# Reading a minibinder interface on a GPP34 family phosphoprotein

The binder covers a largely helical surface of a GPP34 family phosphoprotein from Eubacteriales, rich in methionine and bordered by charged residues and short strands. The binder itself is a helical minibinder of 70 residues.

Target sequence: MNRKSIAQEYYILATNENGYMPVMHQDESIAGIVAAGIMDLKLNGVITMENKKITVIKDIPNELSHIESLYTYLKQKSRTMNQLMNYYMLSIGSSMKKLTAELGESLLHDEMATKGYNGIVI

Starting binder: GISKKGIEHIKELLKRFVRESGGDSKKAERLVEELAKSMQRYVKNNPTKSKIALIFYIMNYVYPFLEKIS

Co-folded model of the target and the binder:
């Protein structure tokens, strides 16, 4: 049983009742997901935020593997918020798609693990 | 433009962040409410700006708040 991260919680809020992210709000949702991921990294001591730069100072914990691609991007070098937003909002899809897939897969995995133990055991 | 629902979601994330950072959560939640009002005011006052431009501006409001709470 795992408490959901801020990024996971926001991803749930950003998807509709059917599990889809509305196209009209996709830019806002991406920005929110990235901000939520930064919050998770900061709370866990993985990054510092000083002088308008975000810098990785510690290995990402396993509990945050669902934002691994965000961590990997930040680990390459210190980045500003504008650089981060450019990377996720203005790239045509690989960075955004990877991050949202990591989050979606983590939530699906938690649901399958819960159902598998409590309802369907093979 | 940017939806009120989108700003409300950012506000709720910031409140959770503040609560988990420790300290005086009631004071910090008031600052989050004021930040959200500032974001809404900026959106209202800049009706000709593109959605992406508004988002970049709003994230530059969010960044100093996150930096400061550390």
């Amino acid at each position: 049983m795992n408490r959901k991260s801020i990024a996971q919680e926001y991803y749930i809020l950003a998807t509709n009742e059917n599990g889809y992210m509305p196209v009209m709000h996709q830019d806002e949702s991406i920005a929110g997901i990235v901000a939520a991921g930064i919050m998770d990294l900061k709370l866990n001591g993985v990054i510092t935020m000083e002088n308008k730069k975000i810098t990785v100072i510690k290995d990402i914990p396993n509990e945050l593997s669902h934002i691994e691609s965000l961590y990997t991007y930040l680990k390459q070098k210190s980045r500003t918020m504008n650089q981060l937003m450019n990377y996720y909002m203005l790239s045509i899809g690989s960075s955004m798609k990877k991050l949202t897939a990591e989050l979606g897969e983590s939530l699906l995995h938690d649901e399958m693990a819960t159902k598998g133990y409590n309802g369907i055991v093979i | 433009g940017i939806s009120k629902k989108g700003i409300e979601h950012i506000k709720e994330l910031l409140k959770r962040f503040v609560r988990e950072s420790g300290g005086d959560s009631k004071k910090a939640e008031r600052l989050v409410e004021e930040l959200a009002k500032s974001m809404q005011r900026y959106v209202k006052n800049n009706p000709t700006k593109s959605k992406i431009a508004l988002i970049f501006y709003i994230m530059n409001y969010v960044y100093p708040f996150l930096e400061k709470i550390s």

All structures and binding outcomes here are computed, and none has been tested by experiment. Each round makes replacements in the parent sequence, the best binder so far. Replacements made together share the outcome, so explanations are inferences.

## Round 1

Which direction does binding move with serine 3 to glycine, leucine 13 to isoleucine, arginine 16 to aspartate and methionine 59 to asparagine?

Result: Sharply downward, in the prediction. The variant cannot be placed reliably. In the parent, Arg16 pairs with target Glu9, which aspartate would probably repel, and Met59 lies against target Ala31, Met81 and Met85, poor company for polar asparagine.

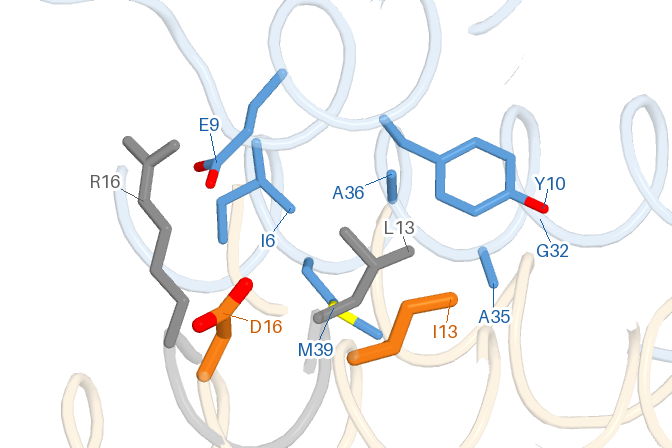
Leucine 13 to isoleucine and arginine 16 to aspartate, overlaid on the parent's pose near target Ile6, Glu9, Tyr10 and Met39, with old side chains gray, new ones orange and target residues blue. Throughout, dashed lines are the polar contacts of just the one model drawn; some don't hold up in repeat predictions, and the text doesn't count them.

## Round 2

Does the binder bind better with isoleucine 52 to leucine and isoleucine 55 to leucine?

Result: Yes, it is predicted to bind better, and both replacements carry forward. Leu52 keeps target Leu90 and adds Met89, while Leu55 retains target Asp27, Glu28 and Met89. Leucine preserves the hydrophobic character and generally suits helices better, which may help in the binder's third helix.

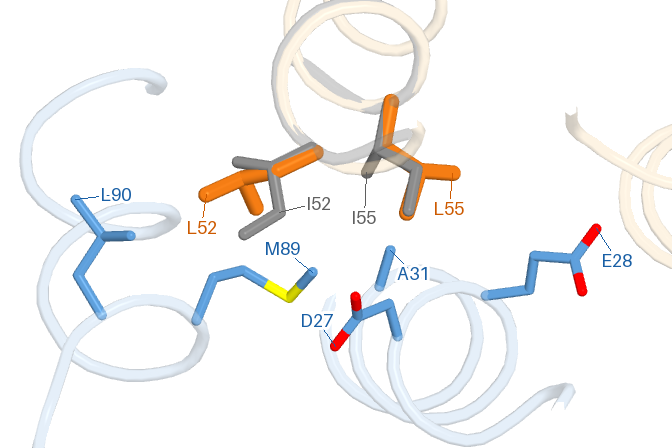
Isoleucines 52 and 55 to leucine, beside target Asp27, Glu28, Met89 and Leu90.

## Round 3

Is affinity enhanced by isoleucine 2 to valine, lysine 5 to arginine, phenylalanine 56 to lysine and tyrosine 61 to lysine?

Result: Yes, predicted affinity is enhanced, and all four join the parent sequence. Like phenylalanine, Lys56 rests against target Met85, but it also hydrogen-bonds to target Asn86. A greasy stem with a polar tip plausibly suits this mixed patch. Val2 keeps its contact with target Glu28, and binder positions 5 and 61 make no lasting contact.

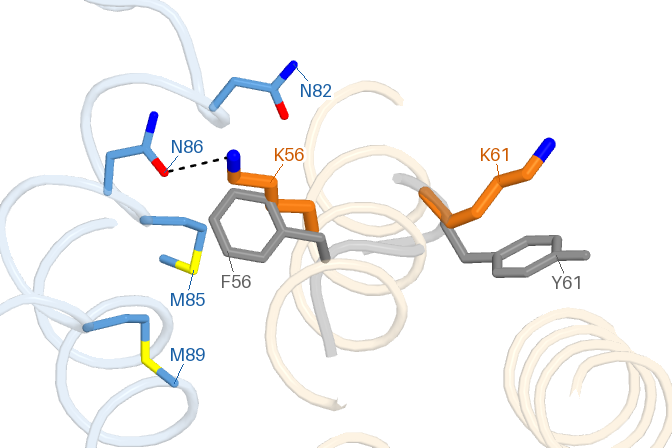
Phenylalanine 56 to lysine and tyrosine 61 to lysine, with target Asn82, Met85 and Asn86.

## Round 4

Consider tyrosine 63 to proline and leucine 66 to aspartate. Do they raise, lower or preserve binding?

Result: They greatly lower predicted binding. The parent's Tyr63 nestles among target Met49, Ile54 and Met81 and hydrogen-bonds to the backbone of Glu50, Lys52 and Lys53. Proline loses all this and may distort the helix. Asp66 trades target Met39 and Met49 for a salt bridge with Lys42.

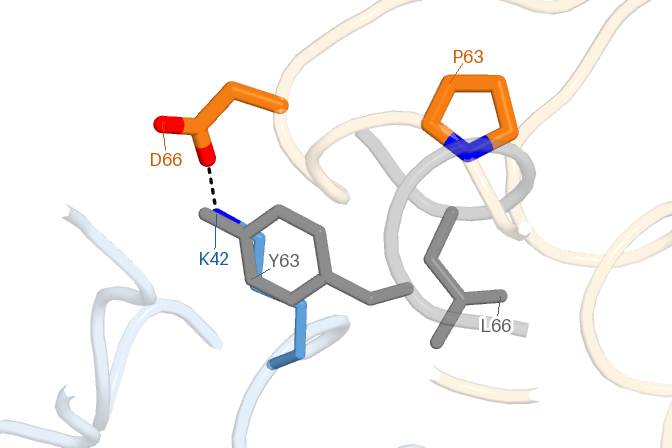
Tyrosine 63 to proline and leucine 66 to aspartate near target Lys42, with the old binder overlaid on the new pose.

## Round 5

Do isoleucine 10 to leucine, serine 21 to alanine, asparagine 60 to leucine and leucine 66 to methionine improve binding?

Result: No, modeled binding is worse. Met66 adds contact with target Ile38, but Leu60 cannot make asparagine's hydrogen bond to target Asn82, a possible cost. Binder positions 10 and 21 contribute little contact before or after.

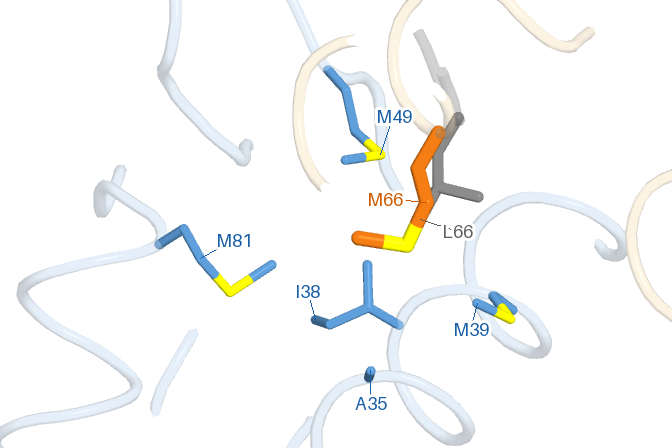
Leucine 66 to methionine, among target Ile38, Met39 and Met49.

## Round 6

Do glycine 1 to lysine, lysine 51 to arginine, methionine 59 to isoleucine and tyrosine 63 to phenylalanine compromise binding?

Result: Yes, severely, according to the prediction. Phe63 still finds hydrophobic partners but, lacking a hydroxyl, loses the bonds to the target backbone. Shorter, branched Ile59 gives up target Ala35 and Met81. These losses may outweigh Arg51's new salt bridge with target Asp27.

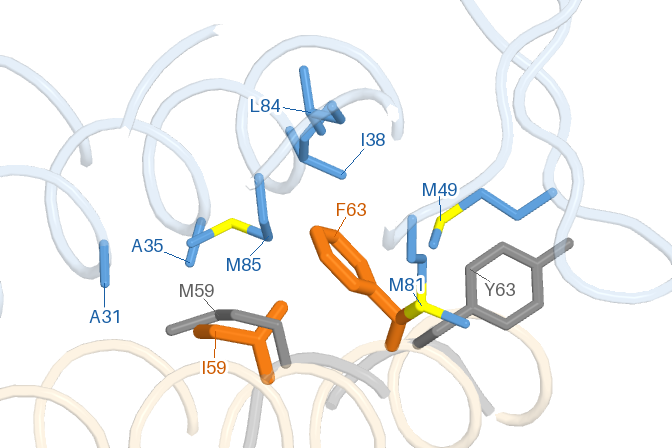
Tyrosine 63 to phenylalanine and methionine 59 to isoleucine, near target Ala31, Met49, Met81 and Met85.

## Round 7

Which way does binding move with isoleucine 10 to methionine, glutamate 20 to aspartate, serine 21 to alanine and threonine 48 to lysine?

Result: Upward, as modeled, and all four carry forward. Where isoleucine only grazes target Gly32, the longer Met10 reaches Ala35, perhaps filling space above that small residue. Asp20 keeps target Leu43 but loses the salt bridge to Arg3. The binder's Ala21 and Lys48 add no contacts.

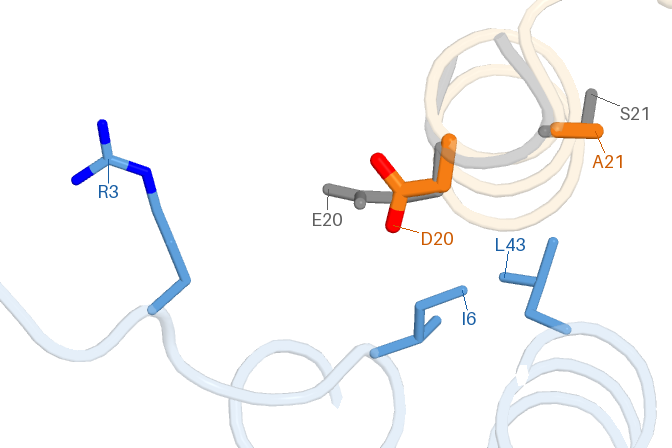
Glutamate 20 to aspartate and serine 21 to alanine, near target Arg3, Ile6 and Leu43.

## Round 8

Does the binder bind better with leucine 14 to alanine, arginine 16 to lysine, lysine 56 to arginine and leucine 66 to lysine?

Result: No, it is predicted to be far worse, and no dependable complex emerges. Both parent leucines cover target Met39. Alanine probably leaves a gap there, while Lys66 would bring positive charge close to target Lys42.

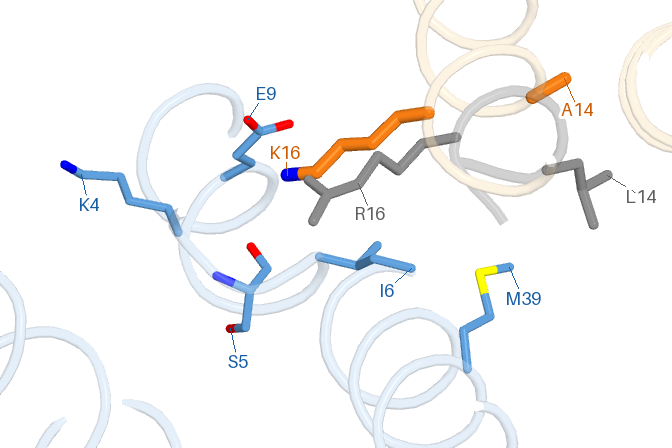
Arginine 16 to lysine and leucine 14 to alanine, overlaid on the parent's pose near target Lys4, Glu9 and Met39.

## Round 9

Does a variant with methionine 10 to valine, phenylalanine 17 to leucine, glutamate 67 to glutamine and serine 70 to isoleucine show enhanced affinity?

Result: No, computed affinity is greatly diminished. Val10 no longer reaches target Ala35, and Leu17 exchanges target Lys42 for Ile6. Smaller side chains may loosen the binder's first helix, despite Ile70 meeting target Lys42 and Leu43 and Gln67 bonding to the Met49 backbone.

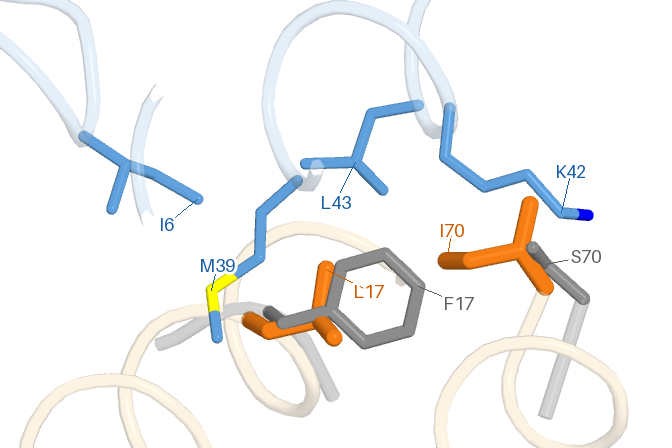
Phenylalanine 17 to leucine and serine 70 to isoleucine, beside target Ile6, Met39, Lys42 and Leu43.

## Round 10

Consider histidine 9 to phenylalanine, leucine 14 to phenylalanine, phenylalanine 17 to asparagine and tyrosine 63 to glutamate. What happens to binding?

Result: Predicted binding falls steeply, and the variant's position is uncertain. Polar side chains replace the rings that cover target Met39 and Leu43 on one side and Met49 and Met81 on the other. Phe9 also could not reproduce histidine's hydrogen bond to target Tyr10.

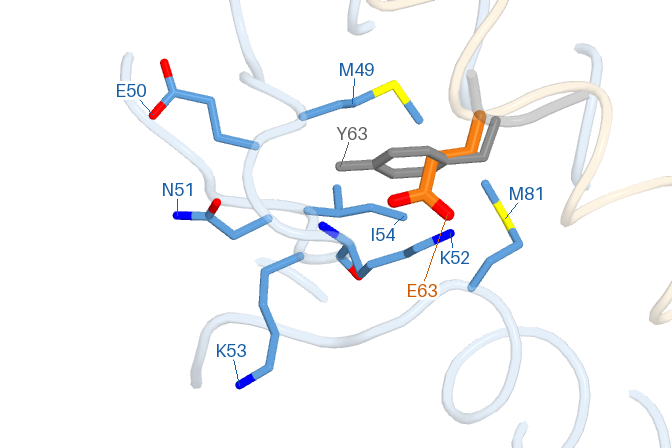
Tyrosine 63 to glutamate, with target Met49, Lys52, Ile54 and Met81.

## Round 11

Do lysine 27 to glutamate, proline 64 to aspartate, leucine 66 to aspartate and glutamate 67 to lysine strengthen binding?

Result: No, the variant is expected to bind worse. Asp64 and Asp66 form salt bridges with target Lys52 and Lys42, but Asp66 abandons Met39 and Lys67 only brushes Met49. Exposed ion pairs may be poor compensation for hydrophobic contact. The binder's Glu27 stays clear of the target.

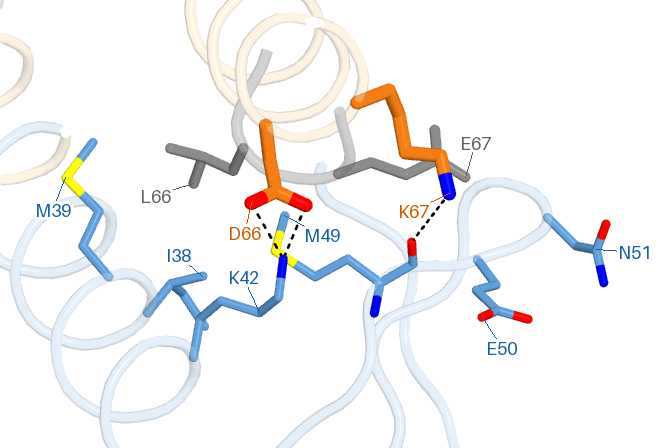
Leucine 66 to aspartate and glutamate 67 to lysine, near target Met39, Lys42 and Met49.

## Round 12

Is binding compromised by arginine 16 to isoleucine, aspartate 20 to phenylalanine, alanine 21 to tryptophan and serine 70 to aspartate?

Result: Yes, heavily, in the model. Ile16 loses the salt bridge to target Glu9 and the hydrogen bond to the Lys4 backbone. Phe20 spreads over the target's N-terminal segment and Trp21 meets target Leu43, yet this added bulk apparently does not compensate.

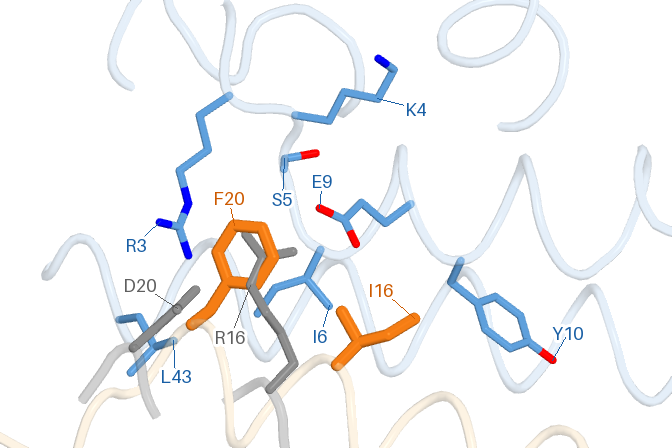
Aspartate 20 to phenylalanine and arginine 16 to isoleucine, beside target Arg3, Lys4, Ile6 and Glu9.

## Round 13

In which direction do lysine 56 to tyrosine, methionine 59 to tryptophan, tyrosine 63 to glutamate and leucine 66 to isoleucine move binding?

Result: Far downward, by prediction. Tyr56 and Trp59 touch more of the target, and Ile66 keeps leucine's contacts. Glu63, however, loses target Ile54 and the backbone hydrogen bonds, and puts charge between target methionines, a plausible liability.

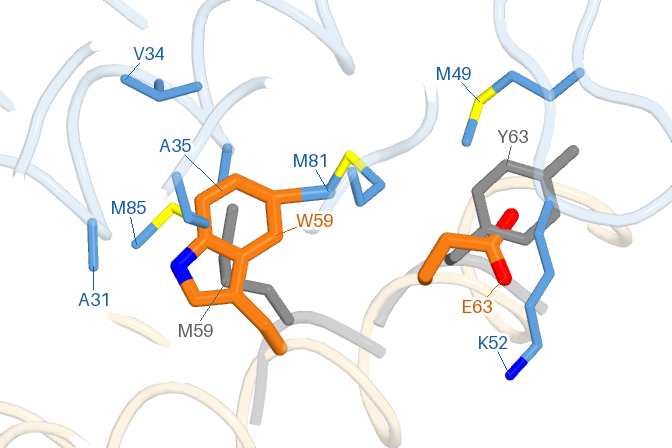
Tyrosine 63 to glutamate and methionine 59 to tryptophan, among target Val34, Met49, Met81 and Met85.

## Round 14

Is binding better with methionine 10 to tryptophan, leucine 13 to asparagine, arginine 16 to methionine and methionine 59 to isoleucine?

Result: No, predicted binding is much worse, with no trustworthy placement. The parent's Leu13 sits against target Tyr10, Gly32, Ala36 and Met39, a nonpolar patch unlikely to welcome asparagine. Met16 cannot pair with target Glu9, and Trp10 may crowd target Ala35.

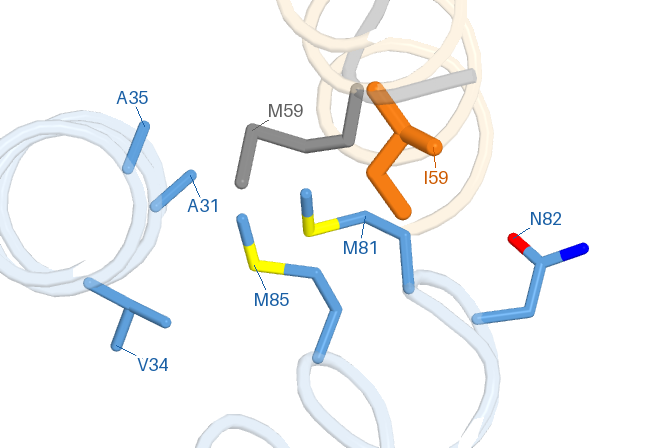
Methionine 59 to isoleucine, near target Ala31, Ala35, Met81 and Met85.

## Round 15

Do glycine 6 to alanine and glutamate 67 to lysine enhance affinity?

Result: No, predicted affinity is comparable, and the parent sequence stays. Ala6 settles against target Glu28, and Lys67 keeps target Met49 while pairing with Glu50. The binder's His9 meanwhile loses its hydrogen bond to target Tyr10 and its contact with target Leu13, so gains and losses may cancel.

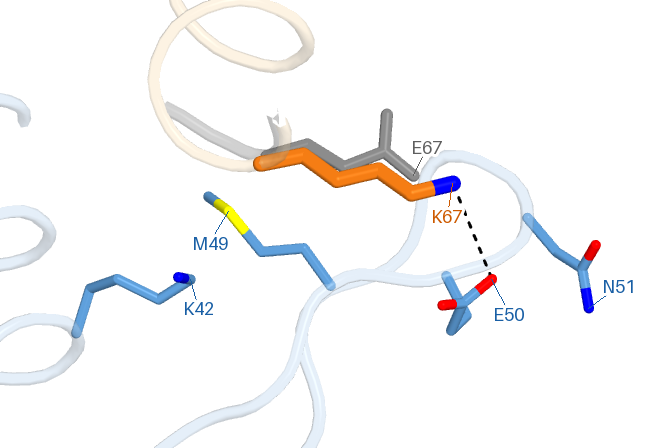
Glutamate 67 to lysine, beside target Met49 and Glu50.

## Round 16

Consider serine 3 to arginine, arginine 16 to leucine, leucine 52 to lysine and leucine 55 to asparagine. Do they raise, lower or preserve binding?

Result: They lower modeled binding substantially. Arg3 loses serine's hydrogen bonding to target Glu28, and Leu16 forfeits the Glu9 salt bridge. Lys52 and Asn55 still touch target Met89, but probably suit it less well than leucines do.

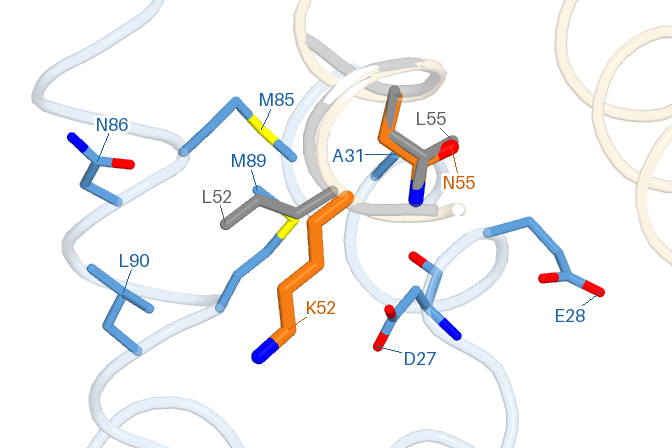
Leucine 55 to asparagine and leucine 52 to lysine, near target Asp27, Ala31 and Met89.

## Round 17

Does binding go up with arginine 5 to glycine, alanine 21 to glycine, tyrosine 63 to histidine and glutamate 67 to histidine?

Result: No, predicted binding stays about the same, and the parent is kept. His63 retains tyrosine's packing partners and hydrogen-bonds to the backbone of target Met49, suggesting that another polar ring can serve here. His67 touches target Met49 and Glu50, and the glycines replace residues with only glancing contacts.

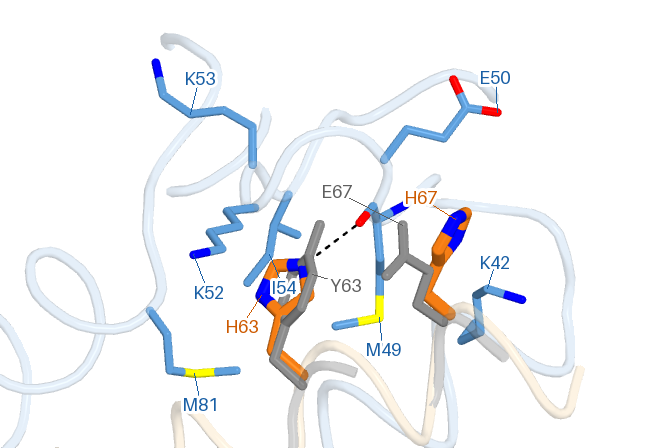
Tyrosine 63 and glutamate 67 to histidine, beside target Met49, Glu50, Ile54 and Met81.

## Round 18

Do histidine 9 to glutamine, methionine 39 to isoleucine, tyrosine 63 to isoleucine and serine 70 to asparagine compromise binding?

Result: Yes, computed binding is worse. Ile63 keeps target Met49 and Met81 but loses Ile54 and the backbone hydrogen bonds. Gln9 still bonds to target Tyr10 but lets go of target Leu13. The binder's Ile39 and Asn70 make no persistent contact.

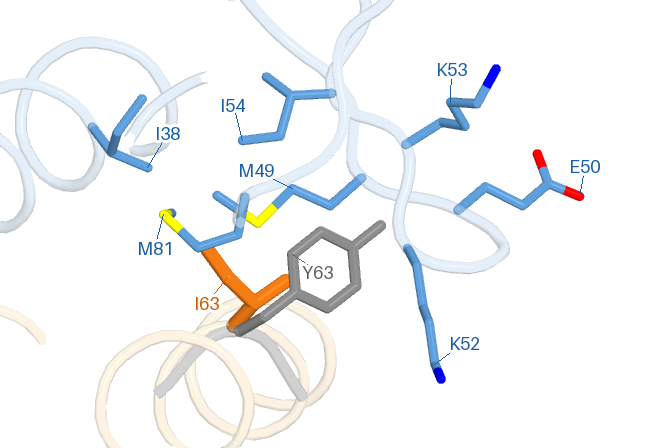
Tyrosine 63 to isoleucine, near target Met49, Ile54 and Met81.

## What this target wants

The best design combines the replacements from rounds 2, 3 and 7. It has a confidently modeled interface and is predicted to bind far better than the start.

Final binder: GVSKRGIEHMKELLKRFVRDAGGDSKKAERLVEELAKSMQRYVKNNPKKSKLALLKYIMNKVYPFLEKIS

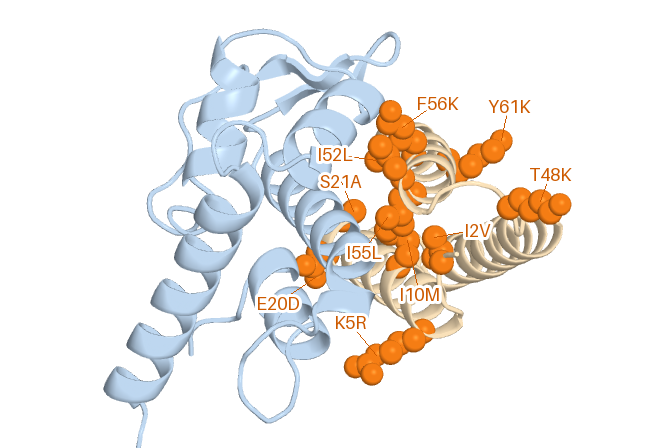
The final complex, with the target pale blue, the binder pale orange and side chains that differ from the start as orange spheres.

The predictions favor a hydrophobic center, though no replacement is tested alone. The binder's Leu13, Leu14, Phe17 and Leu66 surround target Met39, flexible Met10 and Met59 reach target Ala35, and Leu52 and Leu55 cover target Met89. Binder position 63 appears to need a ring that both packs and hydrogen-bonds to the target backbone, as tyrosine and histidine do.

Around that center, the models favor polar partners: binder Ser3 for target Glu28, Arg16 for Glu9, Lys56 for Asn86 and Asn60 for Asn82. Binder position 67 seems more tolerant. They argue against losing Arg16, putting charge at binder positions 63 or 66, shortening the hydrophobic side chains, or expecting extra bulk and surface salt bridges to make up for those losses.